Client: What is the target?

Consultant: It is a tRNA_anti-like protein from Bacteroidota, possibly a single domain of a larger chain.

Client: The target sequence is: MKYILSLVLLCSFSFSRAQQSVKLEDIASHVGDSVTVTGKVYGMKYFESAKAAPTLINIGAAYPNQLLTVVIYGEDRKRLELDPEKTFADADLSVTGKVELFKGKPQIVVTNKSQLSVLPAKKD

The starting nanobody is: QVQLQESGGGLVQPGGSLRLSCTASESLDNFNTMGWYRQISGKERELVARILISRGSTDYSDSVKGRFTITRDNTKNTVYLQMNSLKRGDTAVYYCNAESIDGWSERDIWGQGTQVTVSS

Predicted starting complex, target first:
Amino acid sequence: MKYILSLVLLCSFSFSRAQQSVKLEDIASHVGDSVTVTGKVYGMKYFESAKAAPTLINIGAAYPNQLLTVVIYGEDRKRLELDPEKTFADADLSVTGKVELFKGKPQIVVTNKSQLSVLPAKKD
Amino acid sequence: QVQLQESGGGLVQPGGSLRLSCTASESLDNFNTMGWYRQISGKERELVARILISRGSTDYSDSVKGRFTITRDNTKNTVYLQMNSLKRGDTAVYYCNAESIDGWSERDIWGQGTQVTVSS
């Protein structure tokens, strides 16, 4: 009875941490976690001719100083019918997903529209 | 720099099997894709099989679907091409490829190629 309760509490703690909103400047300390993070888009490039055809979206600063890279592979870009260059220009991007390292740099791979939320550009 | 070392090519009769190996000099997790391409004499290099490393999804040319299987072993930094039910039309030089896109830099790495000959 006591051990069953302790196990349930550990599982609950893990789920809570997996959905944590984090500050962009802290993203590197969350490698392996599933987080939600918001940041300004500083640049993006679609490597359409590459075999993976990734779209890379740099958050927090321009390449090579970005704090986070959002990665959308060509198969997902096509399946989801995304137009990142139109949709994400001059916007803040909210991203939910697992923080990974690719060659030592933080990234989040997006495979579903539910992982992305865009705040529209401010009208003046 | 990154190197890809292929092995397993050779002479085989129609209907036979071969397994090609490609070992990278660094972790497979440093690549976006790895795959096998072939060059049939007198033709351009063409896709055979490709795997998207982060997703595990695979892509095959129509000419090899159901006969060839790409797999990987991350502990050995190696991808494999299992080639079954080989036909004379599969005779080609087979090349391993790895692609890594790192920020705005694109690296496209090729092995030296291994000859597969299907002949009776």
């Amino acid at each position: 009875m006591k051990y069953i309760l302790s196990l349930v509490l550990l599982c609950s703690f893990s789920f809570s941490r997996a959905q944590q909103s984090v500050k962009l400047e802290d993203i590197a300390s969350h490698v392996g976690d599933s987080v939600t993070v918001t940041g300004k888009v500083y640049g993006m490039k679609y490597f359409e001719s590459a075999k993976a055809a990734p779209t890379l979206i740099n958050i927090g600063a321009a390449y090579p100083n970005q704090l986070l890279t959002v990665v959308i592979y060509g198969e997902d870009r096509k399946r989801l019918e995304l137009d990142p260059e139109k949709t994400f220009a001059d916007a803040d991007l909210s991203v939910t997903g697992k923080v990974e390292l690719f060659k030592g740099k933080p990234q989040i791979v997006v495979t579903n529209k539910s992982q992305l939320s865009v705040l529209p550009a401010k009208k003046d | 720099q990154v190197q890809l070392q292929e092995s397993g090519g050779g002479l085989v009769q129609p209907g036979g099997s071969l397994r090609l190996s490609c070992t990278a000099s660094e972790s497979l997790d440093n690549f976006n894709t790895m795959g096998w391409y072939r060059q049939i004499s007198g033709k351009e290099r063409e896709l055979v099989a490709r795997i998207l490393i982060s997703r595990g999804s695979t892509d095959y040319s129509d000419s090899v679907k159901g006969r060839f299987t790409i797999t990987r072993d991350n502990t050995k930094n190696t991808v494999y091409l299992q080639m079954n039910s080989l036909k004379r039309g599969d005779t080609a030089v087979y090349y391993c490829n790895a692609e890594s896109i790192d920020g705005w830099s694109e690296r496209d790495i090729w092995g030296q190629g291994t000859q597969v000959t299907v002949s009776s």

Where does it sit?

Consultant: Its site includes target loop residues F47, A50, K51, A52, Y63 and K103, strand residues Y73 and F102, and the acidic helix residues E75 and D76. Numbering is sequential along each chain, not an antibody scheme. All structures and binding effects here are computed, not measured, and may be mistaken.

Client: The first step makes D29S in the nanobody's CDR1 and L52I in CDR2. What happens?

Consultant: The pair scores above the start and becomes the best design so far. Binder S29, like the aspartate, only grazes the target. I52 keeps the leucine's packing on target Y73 and E75 and adds A52, while binder E99 loses a hydrogen bond to that alanine's backbone. The branched isoleucine may fit better, but either change could be responsible.

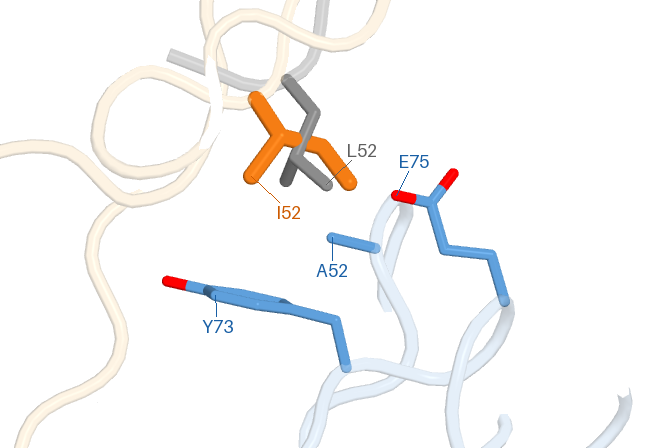
L52I beside target A52, Y73 and E75, with the old side chain gray, the new one orange and target residues blue. Dashes in these pictures mark polar contacts in a single prediction; the text goes by what most predictions agree on, which may be fewer bonds.

Client: What about S29L with F31A, both in CDR1?

Consultant: Predicted binding is far weaker, so neither is kept. Both positions only brush the target around F102, before and after, so the contacts don't explain the drop. Losing the phenylalanine may remove internal support for the loop, though the leucine could also be at fault.

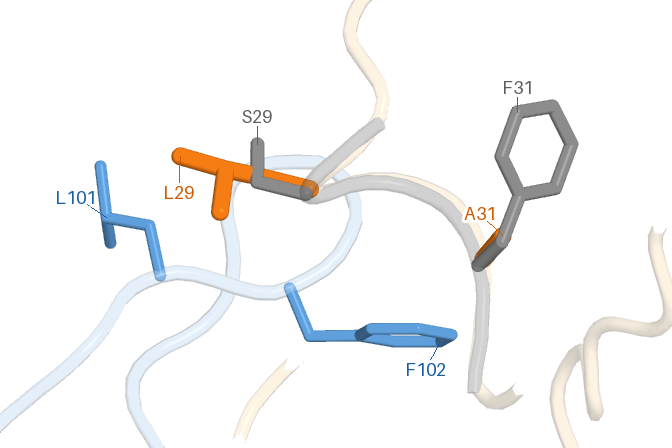
S29L and F31A near target L101 and F102.

Client: And T33L in CDR1 with S57A in CDR2?

Consultant: They score level with the best design so far, which stays. Binder L33 adds packing on target K51, and E99 regains its bond to the A52 backbone. However, A57 lacks the hydroxyl that bonded to target E75, and binder R55 loses its salt bridge there. Binder R50 and I52 also lose some packing. Gains and losses may cancel.

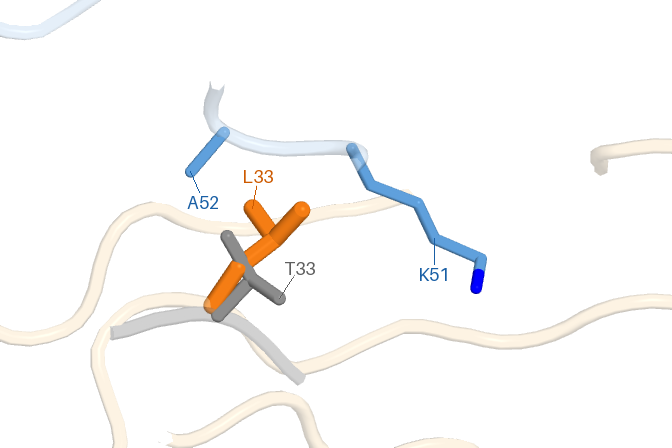
T33L with target K51 and A52.

Client: How does S54G in CDR2 fare with D102S in CDR3?

Consultant: This design is much less likely to bind, by the model, and is set aside. Binder S102 trades the aspartate's salt bridge with target K103 for a hydrogen bond and packs on F102. Position 54 remains peripheral, while binder N32 loses its hydrogen bond to target Y73. The lost bonds or a floppier CDR2 could contribute, but the pair can't be separated.

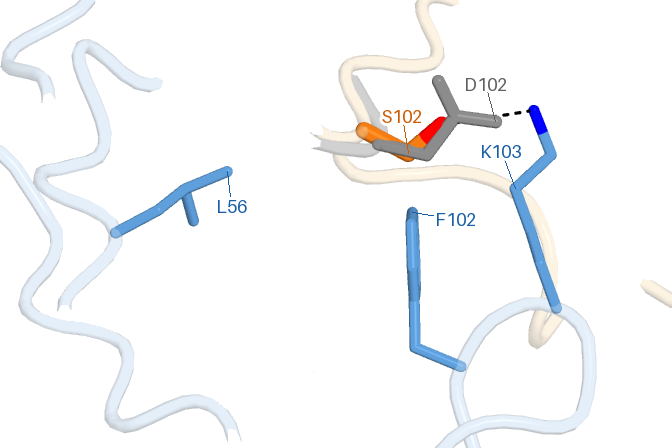
D102S with target L56, F102 and K103.

Client: What comes of N32W in CDR1 and I101V in CDR3?

Consultant: Predicted binding is stronger, and both are carried forward. The asparagine bonded to target Y73 and touched F102; the tryptophan spreads across F47, A50, P54 and F102, a nonpolar patch that plausibly suits its broad ring. V101 keeps target F47, exchanges P54 for F102 and makes a backbone hydrogen bond to K103. Binder W104 and E106 gain hydrogen bonds to target K45 and S49, although D102 loses its salt bridge. The credit belongs to the pair.

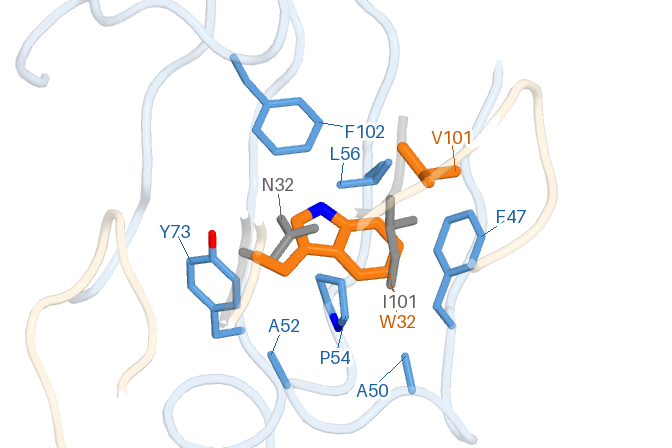
N32W and I101V among target F47, A50, A52, P54, L56, Y73 and F102.

Client: Next, S54P in CDR2 and S100A in CDR3?

Consultant: They score far below the best design so far and are dropped. The model cannot place the variant reliably. Binder S54 now donates or accepts a hydrogen bond at target Y73, while S100 only skims F102 and K103. Proline removes that hydroxyl and restricts the backbone, so it may distort CDR2, but the alanine's effect is unknown.

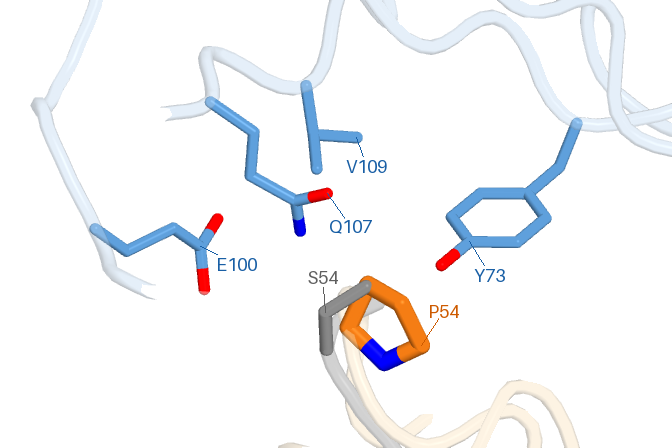
S54P, laid onto the earlier design's pose, with target Y73, E100, Q107 and V109.

Client: What does N97A do alone?

Consultant: It makes predicted binding much weaker, so the asparagine stays. Binder N97, at the base of CDR3, packs against target K51, and without it no dependable pose emerges. Its amide may help shape the lysine's surroundings or brace CDR3, which a methyl group would do poorly.

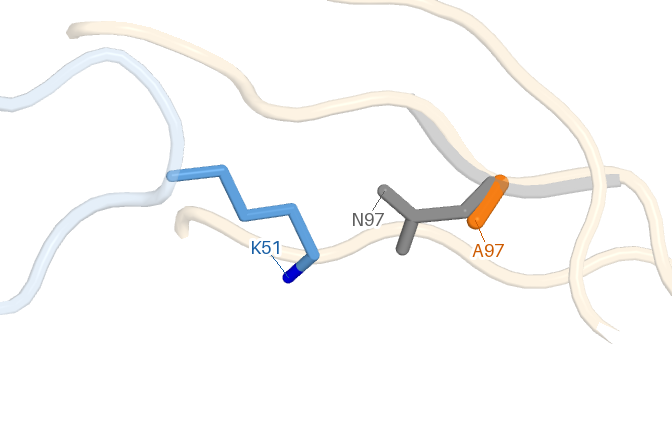
N97A, overlaid on the earlier design's pose, beside target K51.

Client: And E106I, also in CDR3?

Consultant: The nanobody is more likely to bind, by the model, and this becomes the best design so far. Isoleucine keeps the glutamate's packing on target F47 and A50 but gives up the hydrogen bond to S49, and binder W104 loses its backbone bond to K45. With only one change, the gain belongs here. The likely reason is that a hydrocarbon suits this nonpolar surface better than a charge that is costly to shield from water.

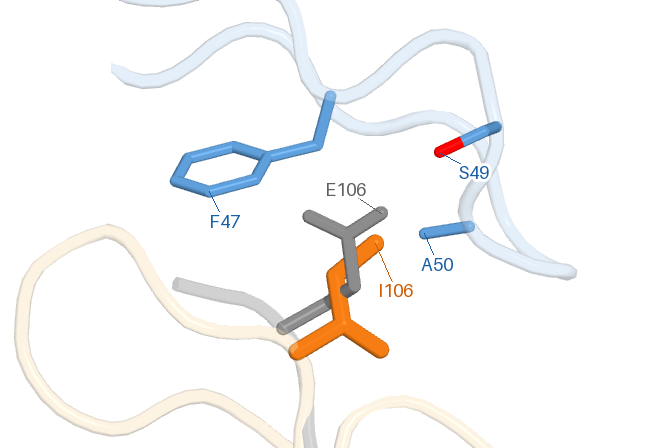
E106I against target F47, S49 and A50.

Client: How about F31L in CDR1 with R107K in CDR3?

Consultant: Predicted binding is essentially unchanged, and neither is adopted. Binder L31 grazes target F102 as the phenylalanine did. The arginine sat near the like charge of target K103, whereas the lysine has no lasting contact, and binder S29 gains a backbone bond to K103. Leucine may preserve support that alanine could not, though the accompanying changes differ.

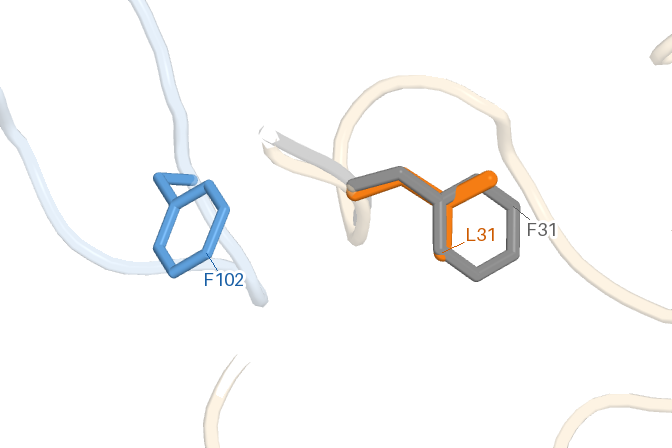
F31L near target F102.

Client: What of S100N in CDR3?

Consultant: It scores about the same, so serine remains. Both side chains sit at the fringe of target F102 and K103, and the amide finds no new partner.

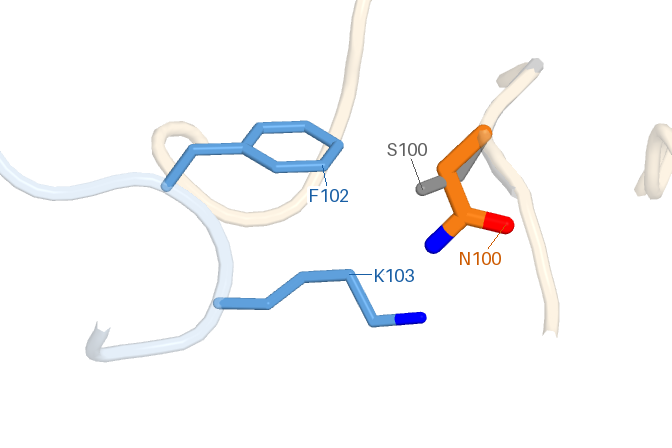
S100N near target F102 and K103.

Client: Then N30Y in CDR1 and R107W in CDR3?

Consultant: The model finds the pair no more or less likely to bind, and it is not kept. Binder Y30 packs on target K103 as the asparagine did, while W107 removes the neighbouring positive charge but hardly reaches the lysine. Binder S29 gains a backbone bond to K103, and W104 loses packing on Y63. Adding rings at this edge brings no apparent net benefit.

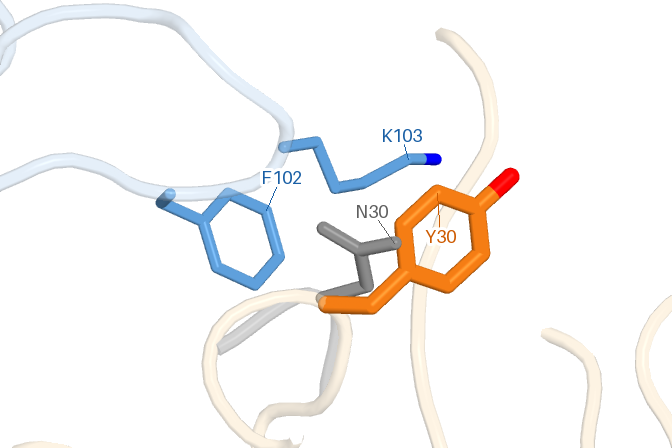
N30Y with target F102 and K103.

Client: What happens with S29G in CDR1 and S54K in CDR2?

Consultant: Predicted binding holds steady, and both serines stay. Binder G29 remains marginal. K54 gives up the hydrogen bond to target Y73, instead packing on E100 and bonding to the L101 backbone. The serine's bond therefore seems replaceable, at least when another polar contact takes over.

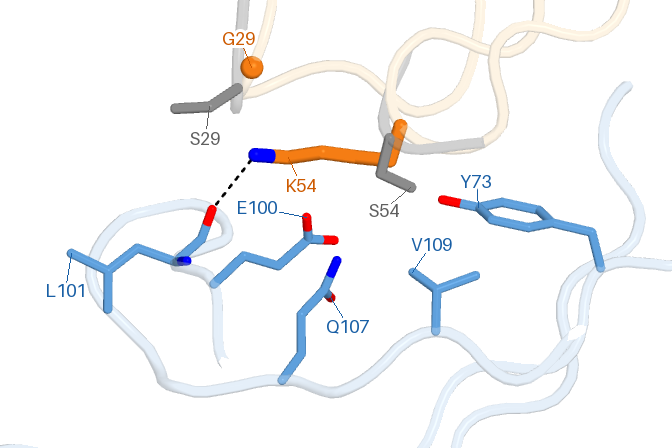
S54K and S29G with target Y73, E100, L101, Q107 and V109.

Client: And D108E in CDR3?

Consultant: It ties with the best design so far and is not adopted. Either acid forms the salt bridge with target K51, whose flexible side chain can presumably accommodate the extra length.

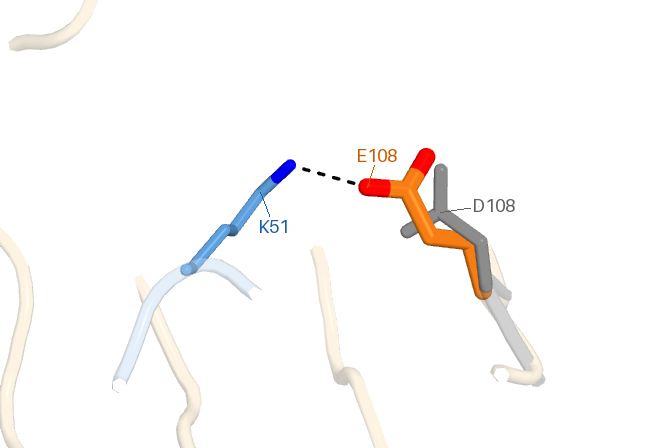
D108E beside target K51.

Client: How do S100F and I106Q do together in CDR3?

Consultant: They score below the best design so far, so both are discarded. Binder F100 only brushes target K103, and Q106 keeps A50 but loses F47. New contacts elsewhere, from binder E99 to target A52 and from W104 to K45 and L56, don't make up for it. This fits a preference for a nonpolar residue at 106, although the phenylalanine may share the blame.

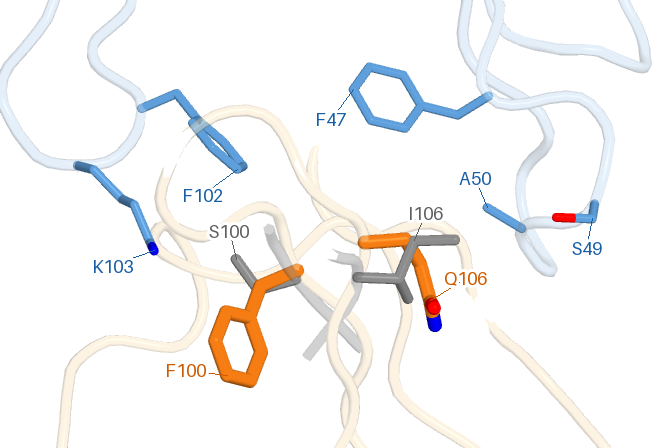
I106Q and S100F with target F47, S49, A50, F102 and K103.

Client: What about R55K in CDR2 with D102N in CDR3?

Consultant: There is no real shift in predicted binding, and the pair is left out. Binder K55 keeps the salt bridges to target E75 and D76, adds packing on V109 and avoids the arginine's closeness to R79. N102 hydrogen-bonds to target K103, which the aspartate by now scarcely touches. Binder W32 and I52 also gain packing, on Y73 and E75. Either positive residue seems to serve at 55, and a charge at 102 looks dispensable in this design.

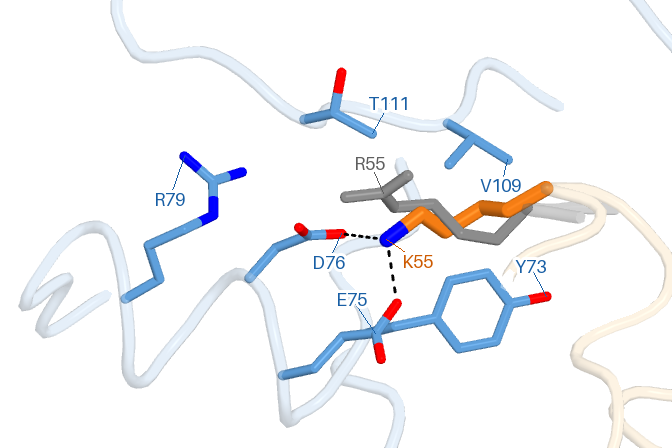
R55K with target Y73, E75, D76, R79, V109 and T111.

Client: And V101F combined with D108E?

Consultant: The combination scores on a par with the best design so far, which stands. Binder F101 retains the valine's contacts and extends to target L56 and Y63, while E108 keeps the K51 salt bridge. Binder R55 and W104 gain contacts too. Since D108E alone makes no difference, the ring appears tolerated but unrewarded, despite the wider packing.

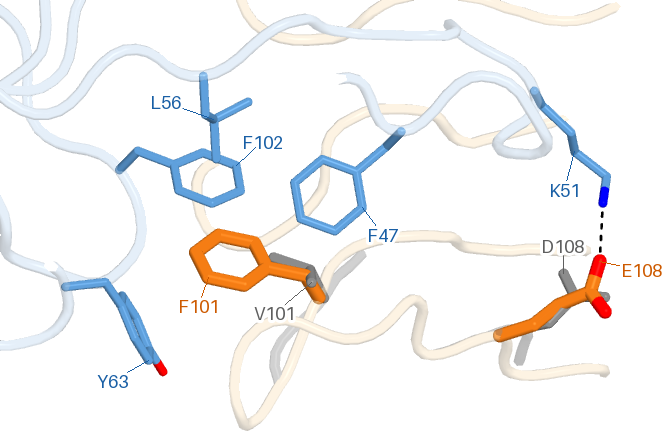
V101F and D108E with target F47, K51, L56, Y63 and F102.

Client: What is the result of S29R in CDR1 with E99L in CDR3?

Consultant: Predicted binding falls sharply, and both are rejected. The variant has no trustworthy pose. Binder E99 packs on target A50 and K51, hydrogen-bonds to the lysine's backbone and pairs with its charge; a leucine side chain can make neither polar interaction. That is a plausible cause, though arginine at 29 could also be repelled by target K103.

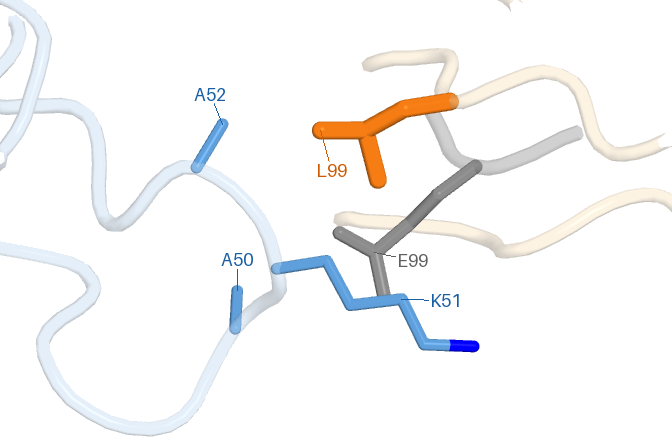
E99L with target A50, K51 and A52.

Client: Which design comes out best overall?

Consultant: The one carrying D29S, N32W, L52I, I101V and E106I. It scores far above the start, and its interface is predicted with confidence.

Its sequence is: QVQLQESGGGLVQPGGSLRLSCTASESLSNFWTMGWYRQISGKERELVARIIISRGSTDYSDSVKGRFTITRDNTKNTVYLQMNSLKRGDTAVYYCNAESVDGWSIRDIWGQGTQVTVSS

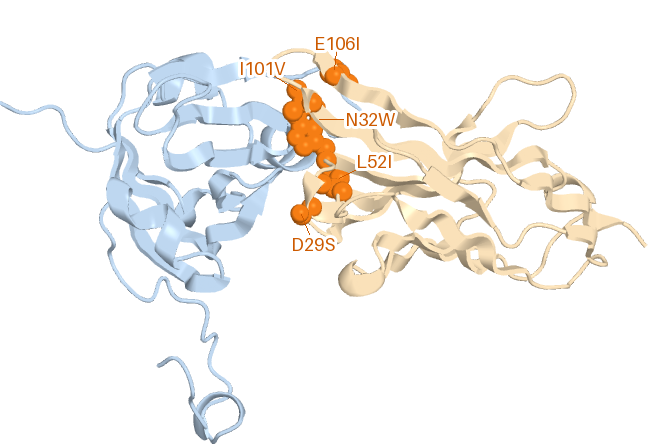
The whole final complex, target pale blue and binder pale orange, with side chains that differ from the start as orange spheres.

Client: So what does this target want from a binder?

Consultant: The predictions favor nonpolar cover for target F47, A50, P54 and F102, supplied by binder W32, V101 and I106. The evidence is cleanest for isoleucine over glutamate at 106. Alongside, binder I52 packs on target A52 and Y73, and W104 on K45 and Y63.

They also favor keeping charges paired. Target K51 meets binder E99 and either acid at 108, with Y37 and R50 packed around it and N97 best retained. Target E75 and D76 take arginine or lysine at binder position 55.

Avoid alanine at 97. Be wary of leucine at 99, alanine at 31, proline or glycine at 54, glutamine at 106 and long side chains at 29, though each scores poorly only alongside another change. Extra bulk at 30, 101 or 107 brings no predicted gain in the pairs tried, so matching the surface's chemistry seems to matter more than adding contacts.